The binder, a 94-residue helical minibinder, covers a largely helical face of a DnaD domain protein from the Terrabacteria group. This surface has a hydrophobic patch bordered by polar and charged side chains, and extends to nearby strands and the target's C-terminal region.

Target sequence: MIEKIINLFNDNYLIPGVLLKKYKELNITEREFILLVYLINQKDLLFNPKKISSEIGIDMVEIMNILNSLDNKDIIKIVTKQINNKHGEYIELDNMYNKLGFLIINDESTGQNKTNIFDIFEKEFGRTISPMEYEIINAWISSGFNEELILLGLKEAIYNGVTNLRYIDKILHEWHKKGIKTESDILKERKNFNAKKEMPKEIFDYDWLNESNE

Starting binder: SSAALARAFDDLDDRASNLAFLLFIALNKFNRANGDDGEDFSEEMKELIKKLLERAGFSSDGFSDEILDEIVSSVRPNNGESFLEAVLKIIASQ

The two are predicted to dock like this:
Amino acid sequence: MIEKIINLFNDNYLIPGVLLKKYKELNITEREFILLVYLINQKDLLFNPKKISSEIGIDMVEIMNILNSLDNKDIIKIVTKQINNKHGEYIELDNMYNKLGFLIINDESTGQNKTNIFDIFEKEFGRTISPMEYEIINAWISSGFNEELILLGLKEAIYNGVTNLRYIDKILHEWHKKGIKTESDILKERKNFNAKKEMPKEIFDYDWLNESNE
Amino acid sequence: SSAALARAFDDLDDRASNLAFLLFIALNKFNRANGDDGEDFSEEMKELIKKLLERAGFSSDGFSDEILDEIVSSVRPNNGESFLEAVLKIIASQ
Repeated sequence: MIEKIINLFNDNYLIPGVLLKKYKELNITEREFILLVYLINQKDLLFNPKKISSEIGIDMVEIMNILNSLDNKDIIKIVTKQINNKHGEYIELDNMYNKLGFLIINDESTGQNKTNIFDIFEKEFGRTISPMEYEIINAWISSGFNEELILLGLKEAIYNGVTNLRYIDKILHEWHKKGIKTESDILKERKNFNAKKEMPKEIFDYDWLNESNE
Repeated sequence: SSAALARAFDDLDDRASNLAFLLFIALNKFNRANGDDGEDFSEEMKELIKKLLERAGFSSDGFSDEILDEIVSSVRPNNGESFLEAVLKIIASQ
């Protein structure tokens, strides 16, 4: 009996240091943080709220609200996967890791106010810039995009998990059409965009809504 | 009460409980995407509820508009208790 009690104190969960230090920067609450730590330590992420409730003692209503809140914040995503011809719902944490990674990278870039934009691009892409990519970045500068705006475009692409110049070019040209030239203009535009939606066909990110109908 | 509702929810099979969670998340996502500042999408949400129920293998026959209105009116962040009560009425009517 005493050995079983002692072994209970050796059942430890790992907490990523970056999540512990930066979860408030992502608007993650303490209750949501606890659930994320649980999910990080699972062998698989099969969507199973009853298992979560039984293991950590959070009631089902609260789990539902926490998962909805994390989905609203784009910290998690619930997807349908087909494994061995069986459909199941899974929780993906990729968005959380990408957002945490971007916060770390952004902190490093704000410590350097030099004009070497190409080093920042190489750092973010994790590789050297090709001659064609140098020409594209130079063309943006020559066309009148200031370097701060170009770096904000890079930040936007990294936040969305995209590391190609074609996507950044689309962002910069869209901002140019709207007369966006500063970070405050971008923040103002994001407020207006959230209030006046374009209506994409993929309003719901649950693949199970789409797979069965086709 | 919240404790009584949690126990009722624990008595459901896994399919029904997963449906309740997926409905709540999907409907909140729909509501956010289509405007939350007074525009009424209640008929579209009722059709979405019926579609999701049928996809999950529940019959859409005999769904009263009263129960569907209850689900639509309870779809809000941090309002999961009222939502689960309405969904349990649908499942019990099967």

All structures and outcomes here come from computation, with no affinity measured.

Binder helix 2 makes much of the initial contact, placing F21, L22, F24 and I25 against a target surface that includes F47, P49, M64 and N68. Binder K29 and R32 form salt bridges with target D71, and binder D14 pairs with target K50. Each variant is compared with the working design, the best one so far. Substitutions always refer to the binder.

## Variant 1

F21Y/I25T/N28S/A33P is much less likely to bind, by the model. In helix 2, F21 sits against target F47, P49, M60, I63 and M64, I25 against N68, D71 and I78, and N28 against N68. The variant cannot be placed reliably, so its contacts are unknown. Hydroxyls entering a greasy patch and a helix-breaking proline are both plausible costs. The starting binder remains the working design.

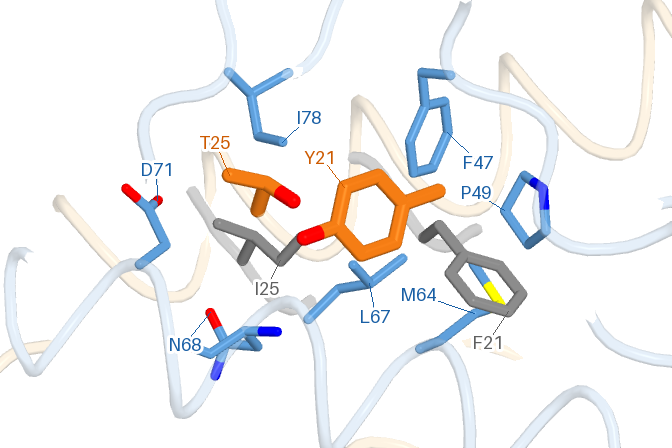
F21Y and I25T near target F47, M64 and N68, with old side chains in gray, new ones in orange and target residues in blue. Only one of the repeated predictions is pictured each time, with dashes for its possible hydrogen bonds; only those that persist from model to model count as bonds in the text.

## Variant 2

N18V/K29N/R32A/R55L is expected to reduce affinity sharply. It removes both helix 2 charges that pair with target D71, and changes the side chains lying against target F47 (binder N18) and W208 and L209 (binder R55). No dependable binding mode emerges. The missing salt bridges may be responsible, though the substitutions cannot be separated. None is kept.

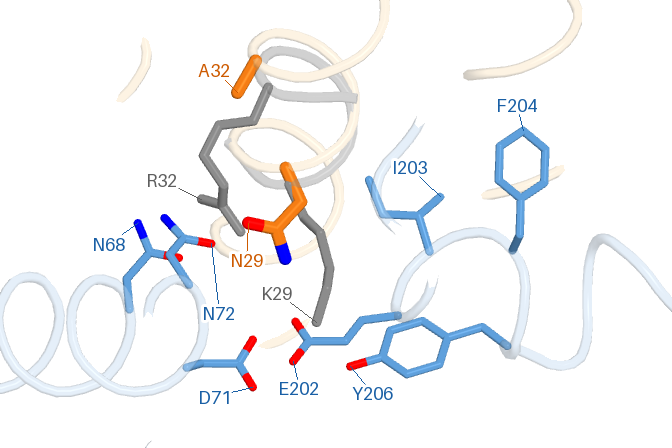
K29N and R32A beside target N68, D71 and N72.

## Variant 3

K29R/G80A is predicted to be helpful. R29 preserves the salt bridge to target D71, while giving up lysine's contact with F204. In helix 5, G80 only grazes the target, whereas the methyl of A80 rests on M64. Alanine also favors a helix more than glycine does. Elsewhere, binder R55 gains a salt bridge to target E89. Either substitution could account for the gain, and both enter the working design.

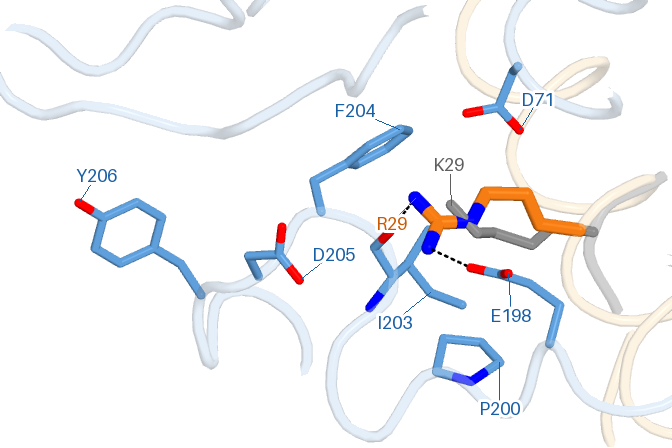
K29R with target D71, I203 and F204.

## Variant 4

The model finds F9M/N28T/R32M/A80V far less likely to bind, and cannot settle on a placement. Binder F9 ordinarily contacts target M60, N28 contacts N68, and A80 contacts M64. Methionine at 32 cannot reproduce arginine's salt bridge to target D71, and the β-branched threonine and valine may strain their helices. The variant is dropped.

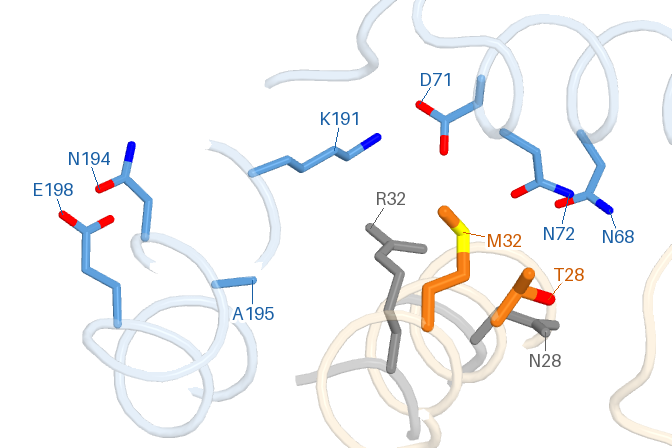
R32M and N28T near target N68, D71 and N72.

## Variant 5

N18M/R32S is predicted to be very harmful. In the working design, N18 hydrogen-bonds to the backbone of target F47, and R32 engages both D71 and N72. Methionine lacks the amide for the first interaction, and serine is probably too short for the others. The resulting complex is too uncertain to interpret, and the working design stands.

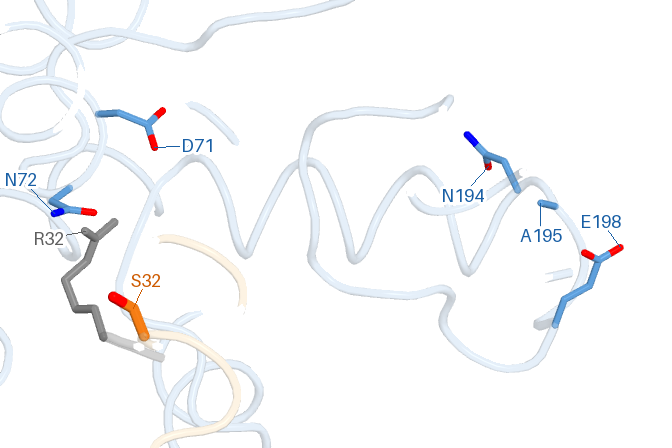
R32S opposite target D71 and N72.

## Variant 6

D40E/L48I is predicted to be harmless, with no clear benefit. Loop position 40 makes no lasting target contact with either acid. In helix 3, L48 touches target I203 and isoleucine does not, which suggests that this contact is dispensable. Neither substitution is adopted.

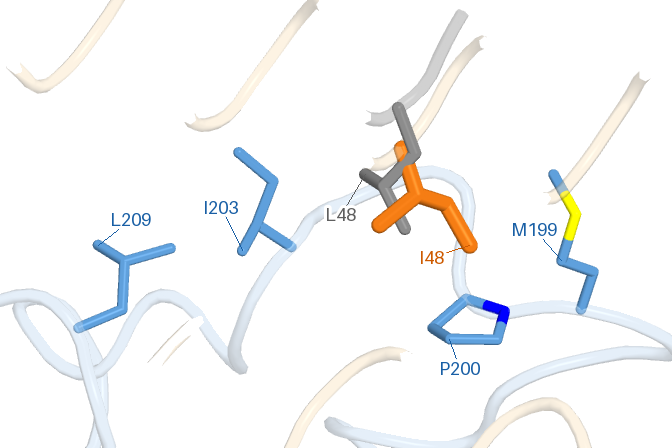
L48I near target P200, I203 and L209.

## Variant 7

A large drop in affinity is expected for R29I/K51Y. Isoleucine cannot maintain the salt bridge to target D71, and tyrosine replaces a flexible helix 3 lysine that lies against target L209. Lost charge or awkward bulk could be the cause, but there is no trustworthy placement to distinguish them. Both are discarded.

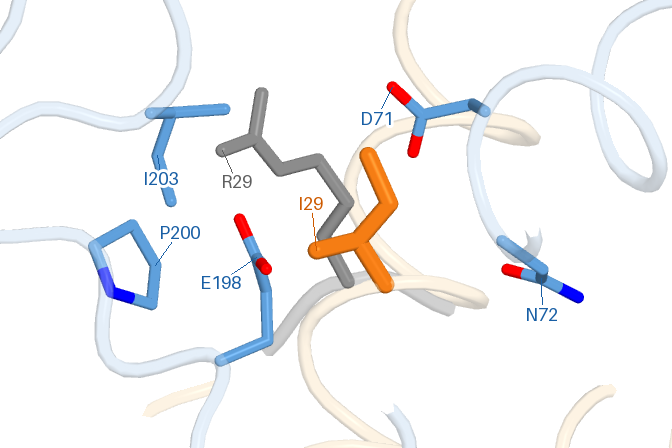
R29I, with the variant laid onto the earlier design's pose, near target D71 and N72.

## Variant 8

K51R/L84M is much more likely to bind, by the model. Position 51 trades contact with target L209 for a hydrogen bond to the backbone of K201. In helix 5, M84 retains leucine's contacts with target V61 and M64 and also reaches M60, plausibly because its longer, flexible chain follows the hydrophobic surface more closely. Binder S17 and N78 also gain contacts, with target K50 and N68 respectively. The credit belongs to the pair, which is carried forward.

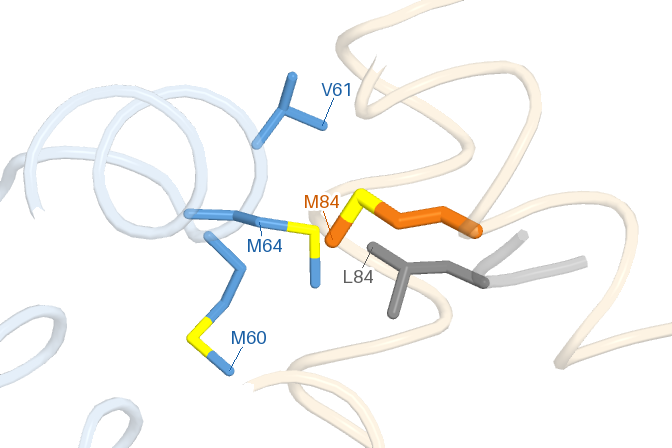
L84M against target M60, V61 and M64.

## Variant 9

L5I/S17Q/R29G/R55Y is expected to reduce affinity. G29 loses the salt bridge to target D71, while I5 and Q17 make little or no contact. Y55 exchanges arginine's interactions with target T80 and E202 for a hydrogen bond to E89 and packing that includes L209. Backbone hydrogen bonds from binder D10 and L12 to target K50 also disappear. These losses seem to outweigh the gains, although a binding mode survives without a charge at 29. The working design is unchanged.

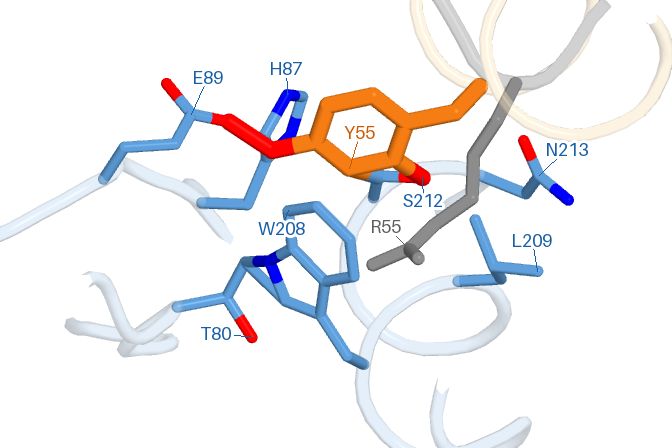
R55Y among target T80, E89, L209 and S212.

## Variant 10

F24L/I25V is predicted to do substantial harm. Both substitutions are chemically conservative, but both shrink central helix 2 side chains: F24 covers target M64 and N68, and I25 spans F47, L67, N68, D71 and I78. The model finds no convincing arrangement, suggesting that this surface needs volume and shape as well as hydrophobicity. The larger residues stay.

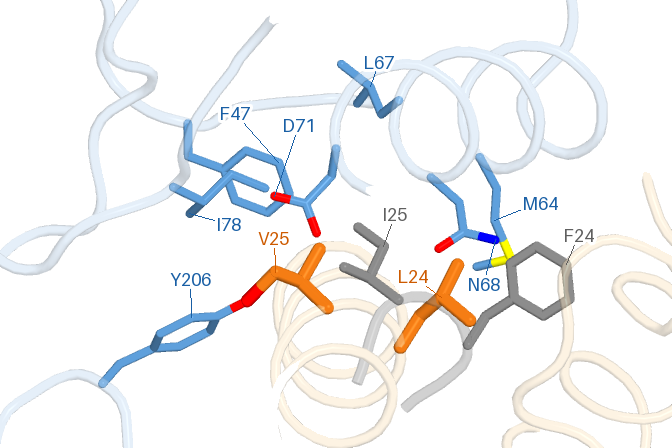
I25V and F24L facing target F47, M64, L67, N68 and I78.

## Variant 11

By the model, S2E/D37E is far less likely to bind. At the start of helix 1, E2 makes fuller contact with target V61 than serine does, but brings a negative charge close to target D59. Loop position 37 stays clear of the target with either residue. Repulsion is a reasonable explanation, though it is not tested alone. The pair is set aside.

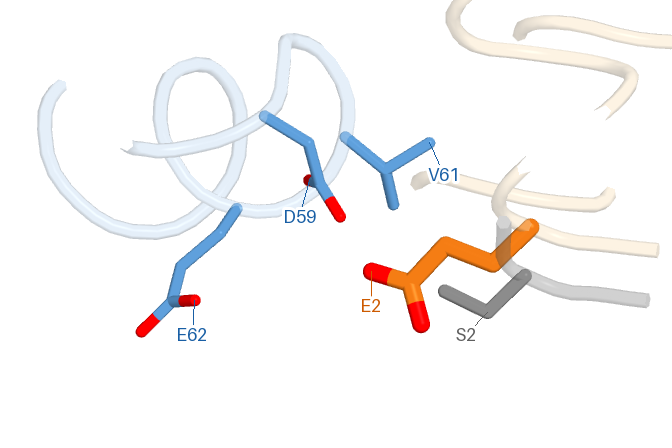
S2E near target D59, V61 and E62.

## Variant 12

A26L/E81R is expected to weaken binding considerably. In helix 2, A26 just brushes target I203 and F204, while L26 settles against Y206. Helix 5 position 81 skims target V61 with either charge, and binder D37 gains a salt bridge to target K196. These contacts do not explain the decline. The variant is not retained.

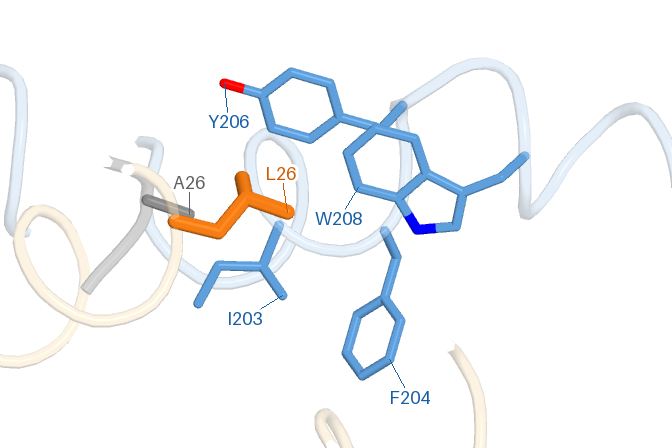
A26L beside target I203, F204 and Y206.

## Variant 13

The prediction for F21N/A26G is a steep loss of affinity. N21 still reaches target F47, P49 and M64, but loses the ring's contacts with M60, I63 and L67. G26, like alanine, scarcely meets the target. A small polar amide probably leaves the hydrophobic patch underfilled, and glycine may also loosen helix 2. The working design keeps F21 and A26.

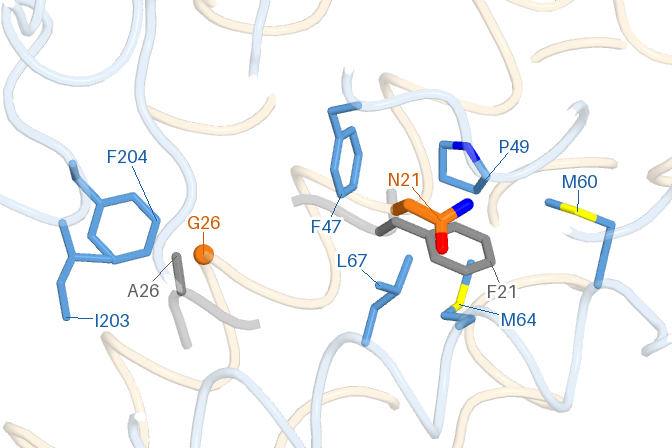
F21N and A26G with target F47, P49, M60, M64, L67 and F204.

## Variant 14

A6I/R32D/M45Q/L52R is predicted to be strongly harmful. D32 loses the salt bridge to target D71 and the hydrogen bond to N72, and the binder shifts. R52 in helix 3 makes firmer contact with target F204, I6 touches D59 as alanine does, and position 45 remains off the interface. Reversing the charge next to an acidic target residue is the likeliest cost. Nothing is carried forward.

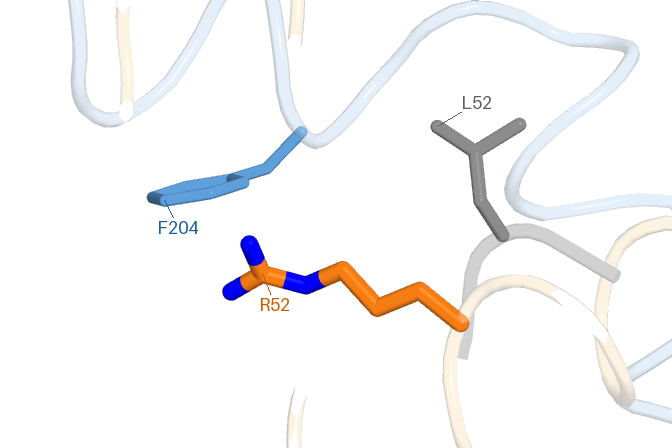
L52R near target F204, with the old binder laid onto the new pose.

## Variant 15

L5I/D10R/N34Y/F41V is expected to enhance affinity. In helix 1, I5 turns a glancing contact with target V61 into steady packing. R10 retains the hydrogen bond to target K50, which uses the binder's backbone. Positions 34 and 41 make no consistent target contact before or after, and binder N78 loses its hydrogen bond to target N68. The contacts explain little, especially as I5 does not pack in variant 9. All four substitutions join the working design.

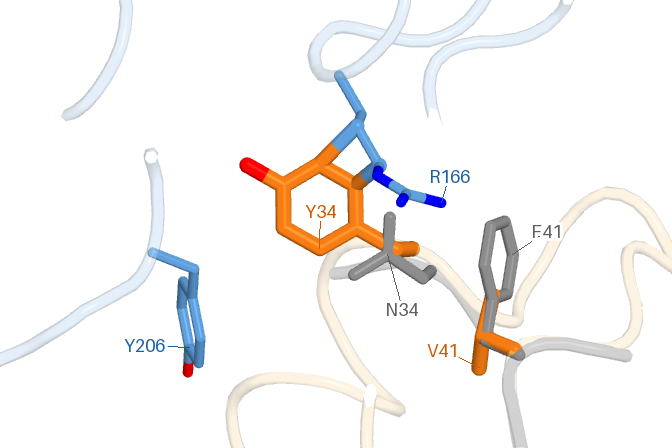
N34Y and F41V with target R166 and Y206, the old binder laid onto the new pose.

## Variant 16

S17N/N28L makes binding much less likely in the model, leaving no credible placement. In helix 2, S17 lies at the fringe of target K50 and M60, and N28 rests against target N68. Asparagine may crowd the first site, or leucine may suit the polar N68 poorly. Neither is kept.

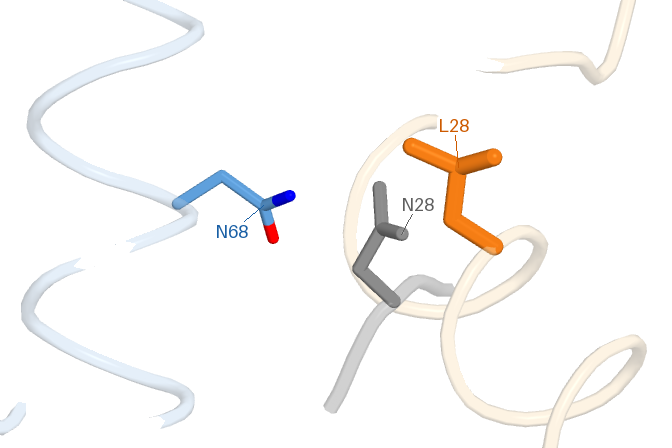
N28L opposite target N68.

## Variant 17

R10D/L22T is predicted to be harmful. Position 10 keeps its backbone hydrogen bond to target K50. In helix 2, T22 still touches target F47 and picks up L209, but loses leucine's contacts with I78 and E89. The binder shifts, separating its I25 from target F47 and its R55 from target E89. The shorter, more polar threonine may fill this site poorly, though the charge reversal could contribute. Both are rejected.

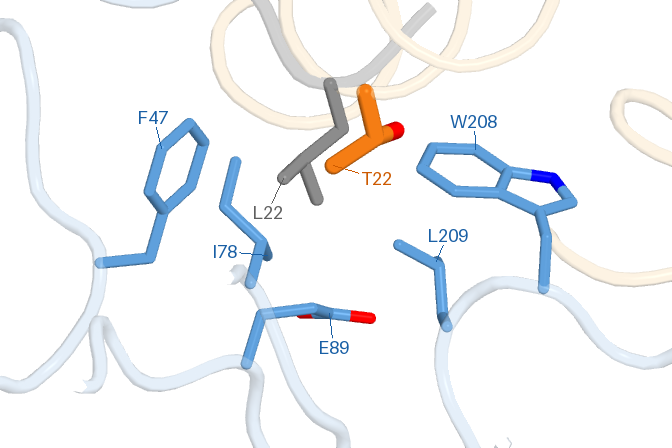
L22T near target F47, I78, E89 and L209.

## The resulting design

Variant 15 is the best overall, carrying L5I/D10R/K29R/N34Y/F41V/K51R/G80A/L84M. Its interface is predicted with confidence, and the model finds it far more likely to bind than the starting binder.

Final binder: SSAAIARAFRDLDDRASNLAFLLFIALNRFNRAYGDDGEDVSEEMKELIKRLLERAGFSSDGFSDEILDEIVSSVRPNNAESFMEAVLKIIASQ

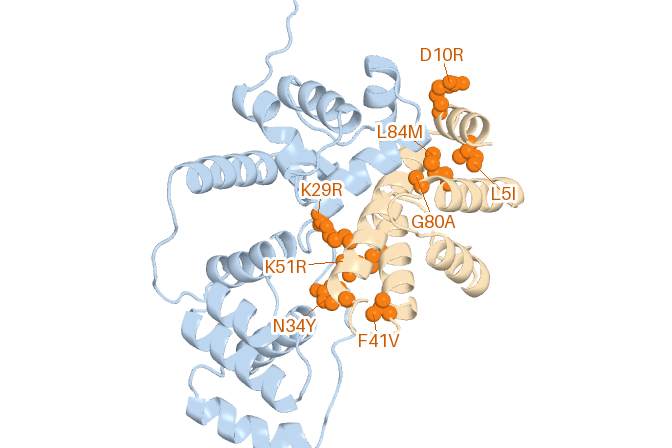
The whole final complex, with the target in pale blue, the binder in pale orange and side chains that differ from the start as orange spheres.

## What the target wants

The predictions favor well-fitted hydrophobic side chains on helix 2: F21 across target F47, P49, M60, I63, M64 and L67, with L22, F24 and I25 extending the coverage toward I78 and N68. Binder I5 and F9 in helix 1, and A80, F83 and M84 in helix 5, complete the packing around target M60, V61 and M64.

At the rim, the favored arrangement has arginines at binder 29 and 32 facing target D71, N28 beside target N68, and R55 near target E89. Target K50 is held by binder D14 and the backbone at binder 10 and 12. Position 48 appears to tolerate isoleucine.

The predictions argue against smaller or more polar residues at binder 21, 22, 24 and 25, loss of positive charge at 29 or 32, and an acid at position 2 near target D59. Because every variant changes several residues, each of these preferences is an inference from combinations.